How can a binder grip a surface made mostly of polar loops, where acidic and basic side chains lie among a few hydrophobic ones? Each polar group it buries gives up water and needs a new partner. This is the problem facing a nanobody at a site on a 1,4-alpha-glucan branching enzyme from Alphaproteobacteria.

Target sequence, possibly a single domain: MSSAHPETDHDRIREWAESHGGRPAKVETEGEGGILRLDFQEPDEDLIEIDWTEFFEIFEDRKLALLLPEGRDSRFNKFVSRD

Starting nanobody: QVQLQESGGGLVQAGGSLRLSCAASGSISSFDAMGWYRQAPGKEREFVATIDSSGFAYYADSVKGRFTISRDNAKNTVYLQMNSLKPEDTAVYYCAVGRAGLGDYAGDYKYWGQGTQVTVSS

The predicted pose of the binder on its target:
């Protein structure tokens, strides 16, 4: 049975992402400045790579947490609201 | 250039079970996540479950404990075992595939099947 936990610590998120080959990115949307993603593969034409500074500025501004997998070498992640 | 073929839908009594399958073919090396969505008449398509090549699975709250997603990586096939079915589960079920690192946002899934009807009678 797969488990995940919400994570908000920036160093833990960056370290998890980089250890799985992930890079910070966003998807552009009309009028809202984009939706955060992590990019784990060859660039998708829909993803715009950003640096960690911009990533965490958006992350904090939108009061997000990142739901990260436990117990598997999975790249699953989901952005959720911090309560 | 990914083709998805769902199967296993049908009519079943409430409390019953069905198993859906979806085989992916074509240029699949760039994709990793395989998932299921469903759409009932007059409703928006909703997330059901997703599984990646590591076997990590994530479920919508409405199906946790009743549905199990699994995959056979050698066959590029995803399965959805649906137990304890309810009339509310009636919908067309769609298979979808997308890149690594996906969660449950439908907009990130690039290829979709044509759907298979599941009807749960009371």
């Amino acid at each position: 049975m797969s488990s995940a936990h919400p994570e908000t610590d920036h160093d833990r998120i960056r370290e998890w992402a980089e250890s799985h080959g992930g890079r910070p990115a966003k998807v552009e949307t009309e009028g809202e400045g984009g939706i955060l993603r992590l990019d784990f593969q060859e660039p998708d034409e829909d993803l715009i790579e950003i640096d960690w500074t911009e990533f965490f500025e958006i992350f904090e501004d939108r009061k997000l947490a990142l739901l990260l997998p436990e117990g598997r070498d999975s790249r699953f992640n989901k952005f959720v609201s911090r309560d | 250039q990914v083709q998805l073929q769902e199967s296993g839908g049908g009519l079943v009594q409430a409390g019953g079970s069905l198993r859906l399958s979806c085989a992916a073919s074509g240029s699949i090396s760039s994709f990793d996540a395989m998932g299921w969505y469903r759409q009932a008449p007059g409703k928006e398509r909703e997330f059901v479950a997703t599984i990646d090549s590591s076997g990590f699975a994530y479920y919508a709250d409405s199906v946790k404990g009743r549905f199990t997603i699994s995959r056979d990586n050698a066959k590029n096939t995803v399965y959805l075992q649906m137990n304890s079915l309810k009339p509310e589960d009636t919908a067309v079920y769609y298979c979808a595939v997308g890149r690594a690192g996906l969660g449950d946002y439908a907009g990130d899934y690039k290829y979709w099947g044509q759907g298979t009807q599941v009807t749960v009678s009371s």

All structures and effects on binding here are a model's predictions, not measurements. Numbering is sequential along each chain and follows no antibody scheme. Substitutions are always in the binder, and the residues they contact are the target's. Each mutant is built on and compared with the running best, initially the starting nanobody.

What happens with D52→S and G101→L? In CDR2, D52 hydrogen-bonds to target S74, and in CDR3 the backbone of G101 bonds to target N77.

Result: The mutant is predicted to bind far worse and has no reliable placement on the target. Serine may be too short to replace aspartate, or leucine may crowd the backbone contact.

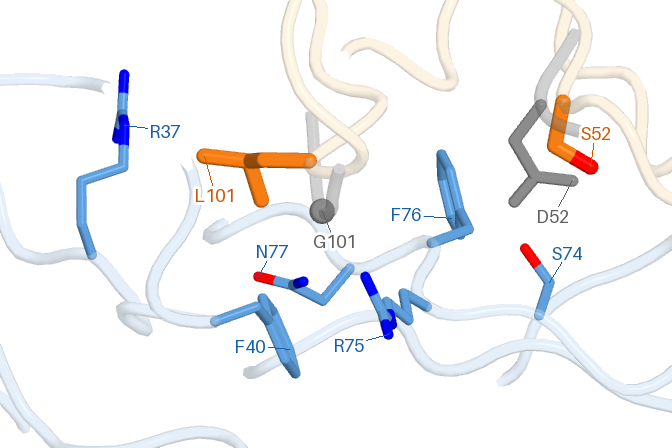
G101→L and D52→S near target S74, F76 and N77, with old side chains gray, new ones orange and target residues blue. Throughout, dashed lines are the polar contacts of just the one model drawn; only those that persist from model to model count as bonds in the text.

How does D52→H fare with F56→N? D52 bonds to target S74, while F56 in CDR2 rests against S2, S3, P69, S74 and F76.

Result: The pair is predicted to diminish binding greatly, and no dependable arrangement emerges. Removing a negative charge and a broad nonpolar ring together may deprive CDR2 of its hold.

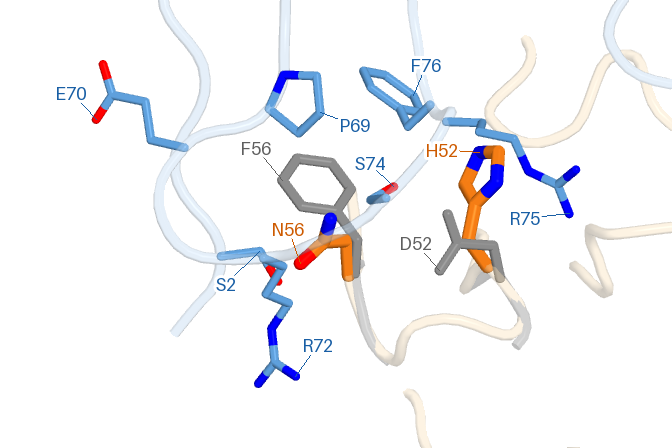
F56→N and D52→H, overlaid on the earlier design's pose, near target P69, S74 and F76.

What about S30→R and F31→L, in CDR1? The backbone of S30 bonds to target Q41, and F31 makes no lasting contact.

Result: These substitutions are predicted to boost binding, and both enter the running best. R30 keeps the backbone bond and L31 still has no stable partner, so the contacts do not explain the gain.

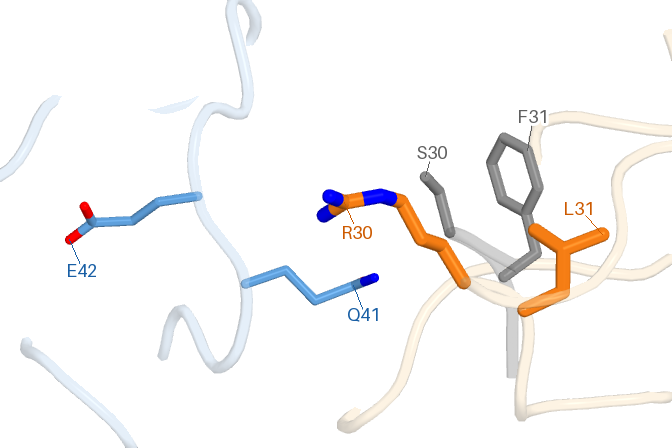
S30→R and F31→L beside target Q41 and E42.

What follows from F56→L and G101→S? F56 covers the target patch around P69 and F76, and G101 makes the backbone bond to N77.

Result: Predicted binding is much worse, with no trustworthy model of the complex. Leucine may be a poor substitute for a flat ring, or even a small side chain may disturb the loop at 101.

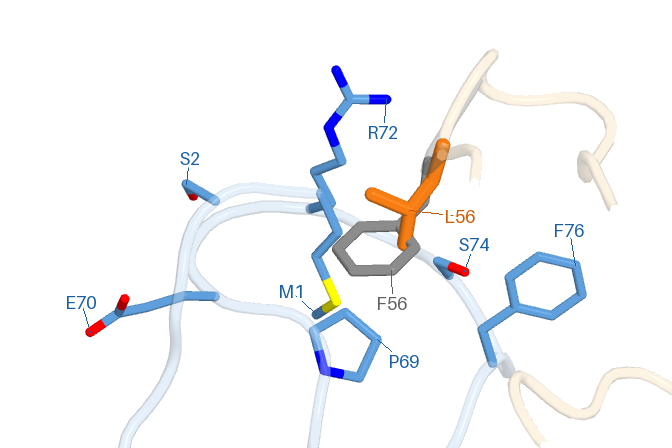
F56→L among target S2, P69, S74 and F76.

Suppose the substitutions are F56→T and G101→F. What comes of removing the ring beside target P69 and F76 and adding one where glycine meets N77?

Result: The change is predicted to be very harmful, and the binder shifts. T56 bonds to target S74 and touches F76, while F101 leans on R37 without the N77 bond. Binder A33 and D52 reach F76 and R99 reaches L47, but A57 loses S2, and Y58 loses its packing with L67 and K78. The new contacts apparently cannot replace the old fit.

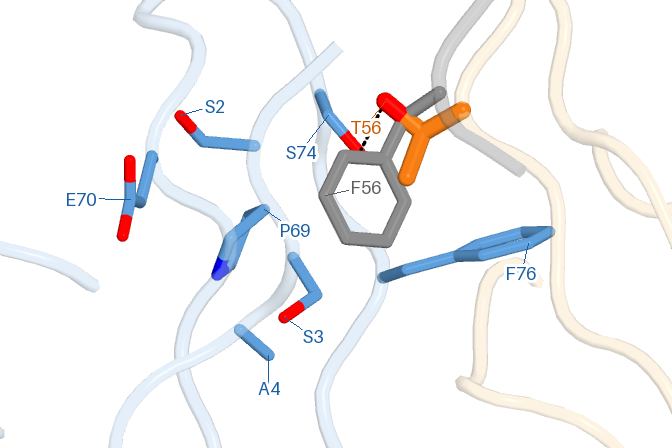
F56→T near target S2, P69, S74 and F76.

What do D32→N and T50→V do? In the running best, D32 of CDR1 forms a salt bridge with target R75, and T50 of CDR2 lies against F76.

Result: This mutant is predicted to bind worse. N32 has no steady partner and V50 only grazes F76. Binder L31 meets E42 and R75 and S54 gains a backbone bond to R72, while A100 leaves R75. Both replacements roughly preserve shape, so the missing charge is a plausible cause, though it is not tested alone.

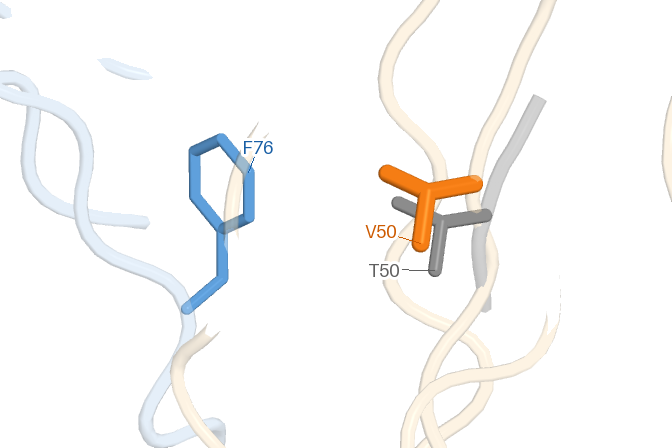
T50→V beside target F76.

How does the binder respond to S54→D and Y105→R? S54 in CDR2 sits against target S74, and Y105 in CDR3 brushes R37.

Result: A large loss of binding is predicted, and the binder's position is uncertain. Repulsion could contribute, since the aspartate would lie near target D73 and the arginine near R37.

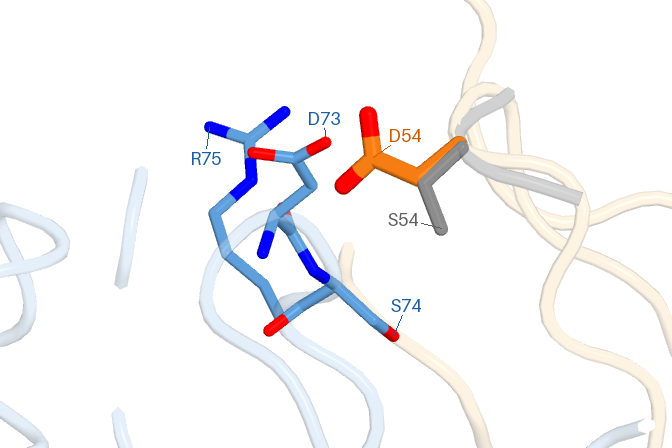
S54→D, overlaid on the earlier design's pose, near target D73, S74 and R75.

What if D52→M accompanies S54→R? Both original residues contact target S74, D52 through a hydrogen bond.

Result: The combination is predicted to bind far worse, again without a credible placement. Methionine is a poor hydrogen-bond partner, and two long side chains may not fit against this target loop.

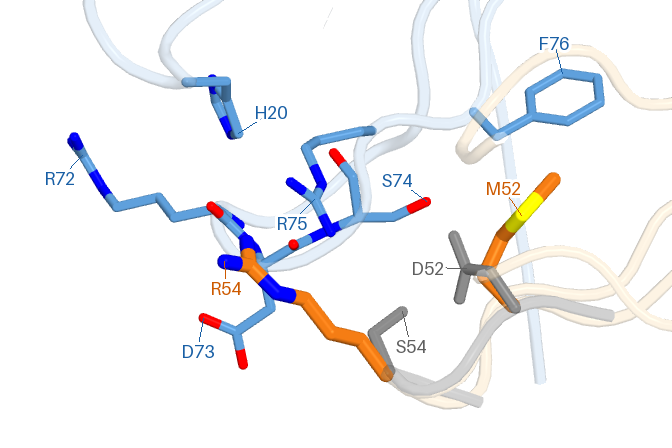
D52→M and S54→R, overlaid on the earlier design's pose, near target R72, D73, S74 and R75.

What is the effect of F56→L with G101→T? These replace the ring against target P69 and F76 and the glycine bonded to N77.

Result: They are predicted to diminish binding sharply, leaving the arrangement unresolved. Serine, threonine, leucine and phenylalanine at 101 all accompany large predicted losses, suggesting a need for glycine, although each comes with a CDR2 substitution.

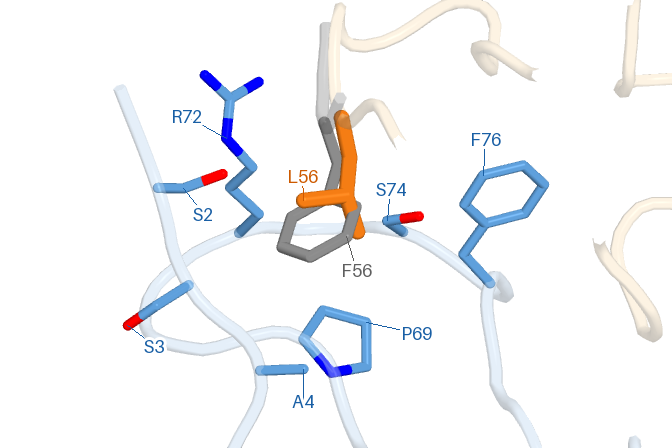
F56→L near target S3, P69, S74 and F76.

How do S54→A and G103→V turn out? S54 touches target S74, while G103 in CDR3 makes only glancing contact with F76 and N77.

Result: The pair is predicted to be harmful. A54 contacts D73 and S74, and V103 presses against F76. However, binder T50 loses F76, and the hydrogen bonds from Y58 to K78 and from G101 to N77 disappear. Valine's bulk may unsettle its neighbors.

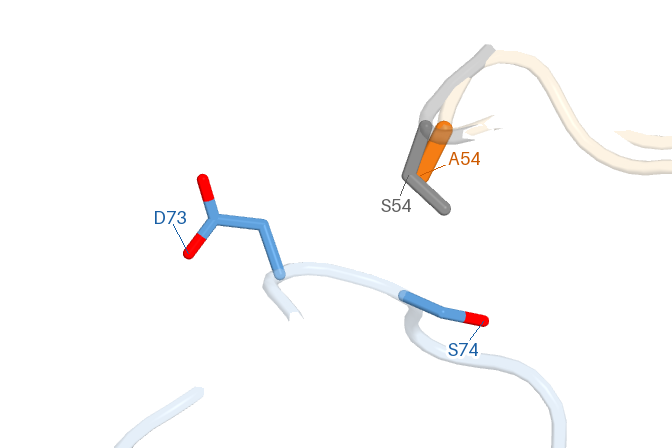
S54→A beside target D73 and S74.

What comes of S54→N and F56→W? S54 adjoins target S74, and F56 spans S2, S3, P69, S74 and F76.

Result: Binding is predicted to be worse. N54 bonds to target R72 and the D73 backbone. W56 keeps the old ring's partners, adds A4 and R72, and bonds to the E70 backbone. These richer contacts do not account for the decline.

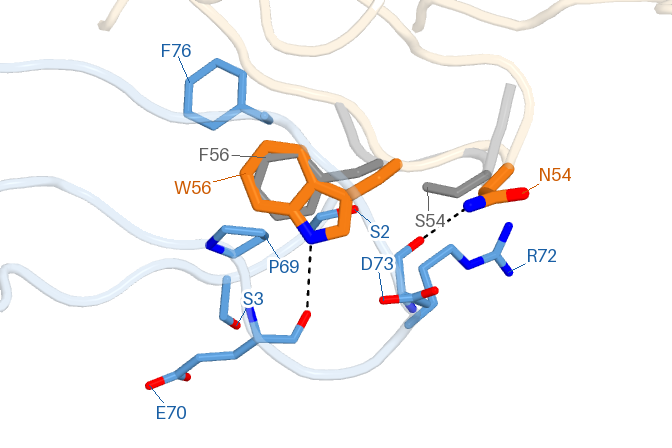
F56→W and S54→N near target P69, E70, R72, D73 and F76.

What happens with D32→Y and Y58→M? D32 pairs with target R75, while Y58 in CDR2 lies against L67, F76 and K78 and hydrogen-bonds to K78.

Result: The mutant is predicted to bind much worse. Y32 gives up the salt bridge, touching E42 and bonding to the P43 backbone, and M58 retains only F76. Binder L31 and S54 gain contacts, but T50 loses F76 and R99 loses its salt bridge with D44. Losing polar anchors across the site probably outweighs the gains.

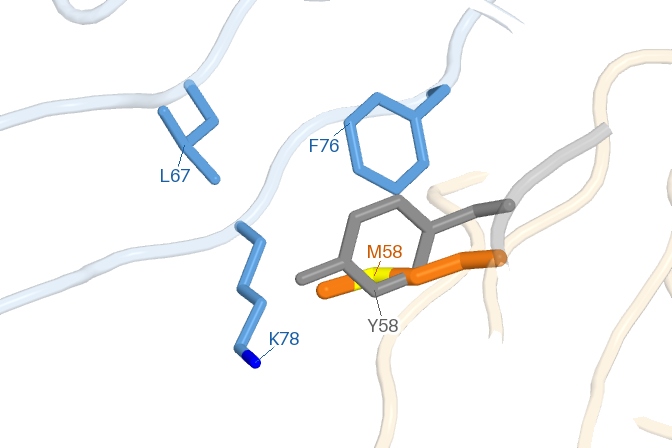
Y58→M near target L67, F76 and K78.

How does CDR3 take G101→Y and Y105→L? G101 has its backbone bond to target N77, and Y105 lightly contacts R37.

Result: These substitutions are predicted to be very harmful. Y101 meets target F40 but lacks the N77 bond, and L105 still only skims R37. Binder T50 loses F76, and Y58 loses its K78 hydrogen bond. With CDR2 unaltered, this strengthens the case for glycine, though Y105→L may share responsibility.

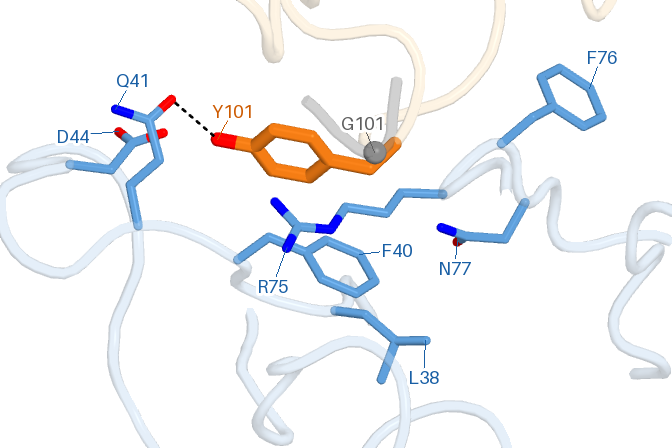
G101→Y near target F40, F76 and N77.

What about Y58→T and Y105→R? Y58 reaches target L67, F76 and K78, while Y105 lies at the edge of R37.

Result: The pair is predicted to diminish binding greatly. T58 keeps only F76, and R105 brings positive charge close to R37. Binder R99 gains a salt bridge with D39 and a bond to the E42 backbone, while T50 loses F76. Like methionine, threonine apparently cannot match tyrosine's span, and repulsion may add to the cost.

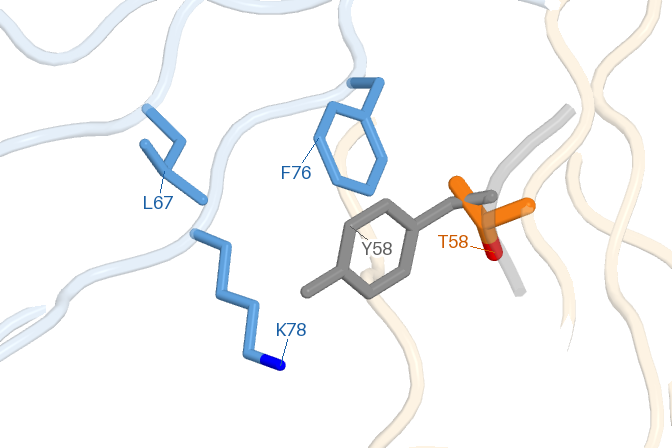
Y58→T near target L67, F76 and K78.

What follows from A57→H and L102→S? The backbone of A57 in CDR2 bonds to target S2, and L102 in CDR3 just brushes F76 and N77.

Result: The mutant is predicted to bind better and becomes the running best. H57 keeps the backbone bond, adds another hydrogen bond to S2, and nestles against M1 and S2. S102 remains peripheral. Binder R99 gains packing with D44 and L47 and a salt bridge with D46, while T50 loses F76. Histidine's polar ring plausibly suits the target's N-terminus, but either substitution could be responsible.

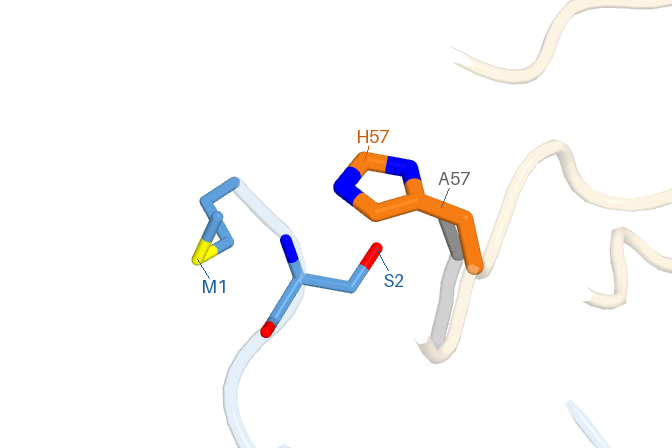
A57→H beside target M1 and S2.

What do F56→L and H57→I do? F56 covers target S2, S3, P69, S74 and F76, while H57 contacts M1 and bonds to S2.

Result: Far worse binding is predicted. L56 keeps P69, S74 and F76 and adds R72, but loses S2 and S3. I57 only grazes M1. Binder S54 trades D73 for a backbone bond to R72, Y58 loses L67, and R99 no longer lies near the like charge of R37. Releasing the target's N-terminus is a likely cost.

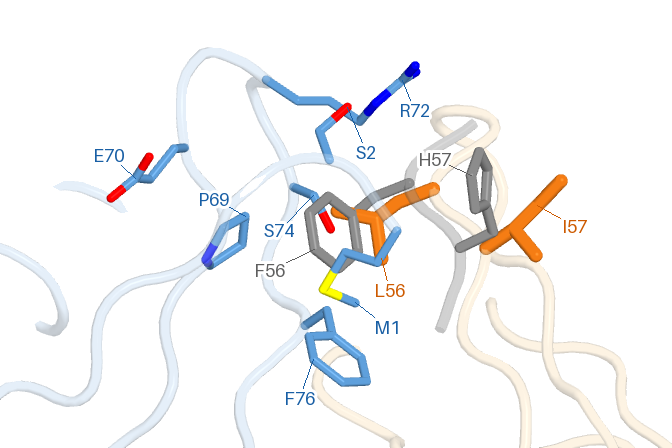
F56→L and H57→I near target M1, S2, P69 and F76.

The best design overall carries S30→R, F31→L, A57→H and L102→S. It is predicted to bind better than the start, with a confidently modelled interface.

Final sequence: QVQLQESGGGLVQAGGSLRLSCAASGSISRLDAMGWYRQAPGKEREFVATIDSSGFHYYADSVKGRFTISRDNAKNTVYLQMNSLKPEDTAVYYCAVGRAGSGDYAGDYKYWGQGTQVTVSS

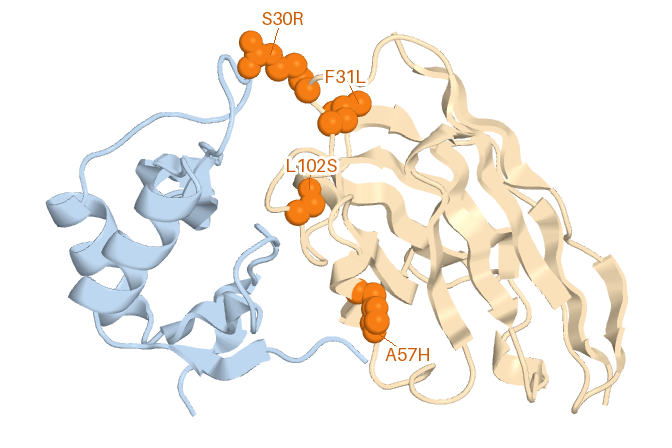
The whole final complex, with the target pale blue, the binder pale orange and side chains that differ from the start as orange spheres.

What does this target want from a binder? Because substitutions come in pairs, preferences at single positions remain inferences. In CDR2, the predictions favor phenylalanine at 56 against target P69 and F76, tyrosine at 58 reaching L67 and K78, and histidine at 57 against M1 and S2. They also favor aspartate at 52 and serine at 54 beside target S74, and glycines at 101 and 103 in CDR3, where the backbone meets N77.

The favored design matches the surrounding charges. Binder D32, D104 and D108 pair with target R75, K78 and R37, respectively, while R99 and K110 engage the acidic D44 and D46 loop. Binder R30 and A100 hold Q41 through backbone bonds, and Y105 rests on I35 and R37. Of these, only 30, 32 and 105 are varied.

The predictions argue against shrinking the rings at 56 and 58, adding a side chain at 101, removing the acids at 32 and 52, or placing arginine at 105 beside target R37. Extra contacts alone do not ensure better predicted binding, and both improvements preserve the backbone bonds at the substituted positions.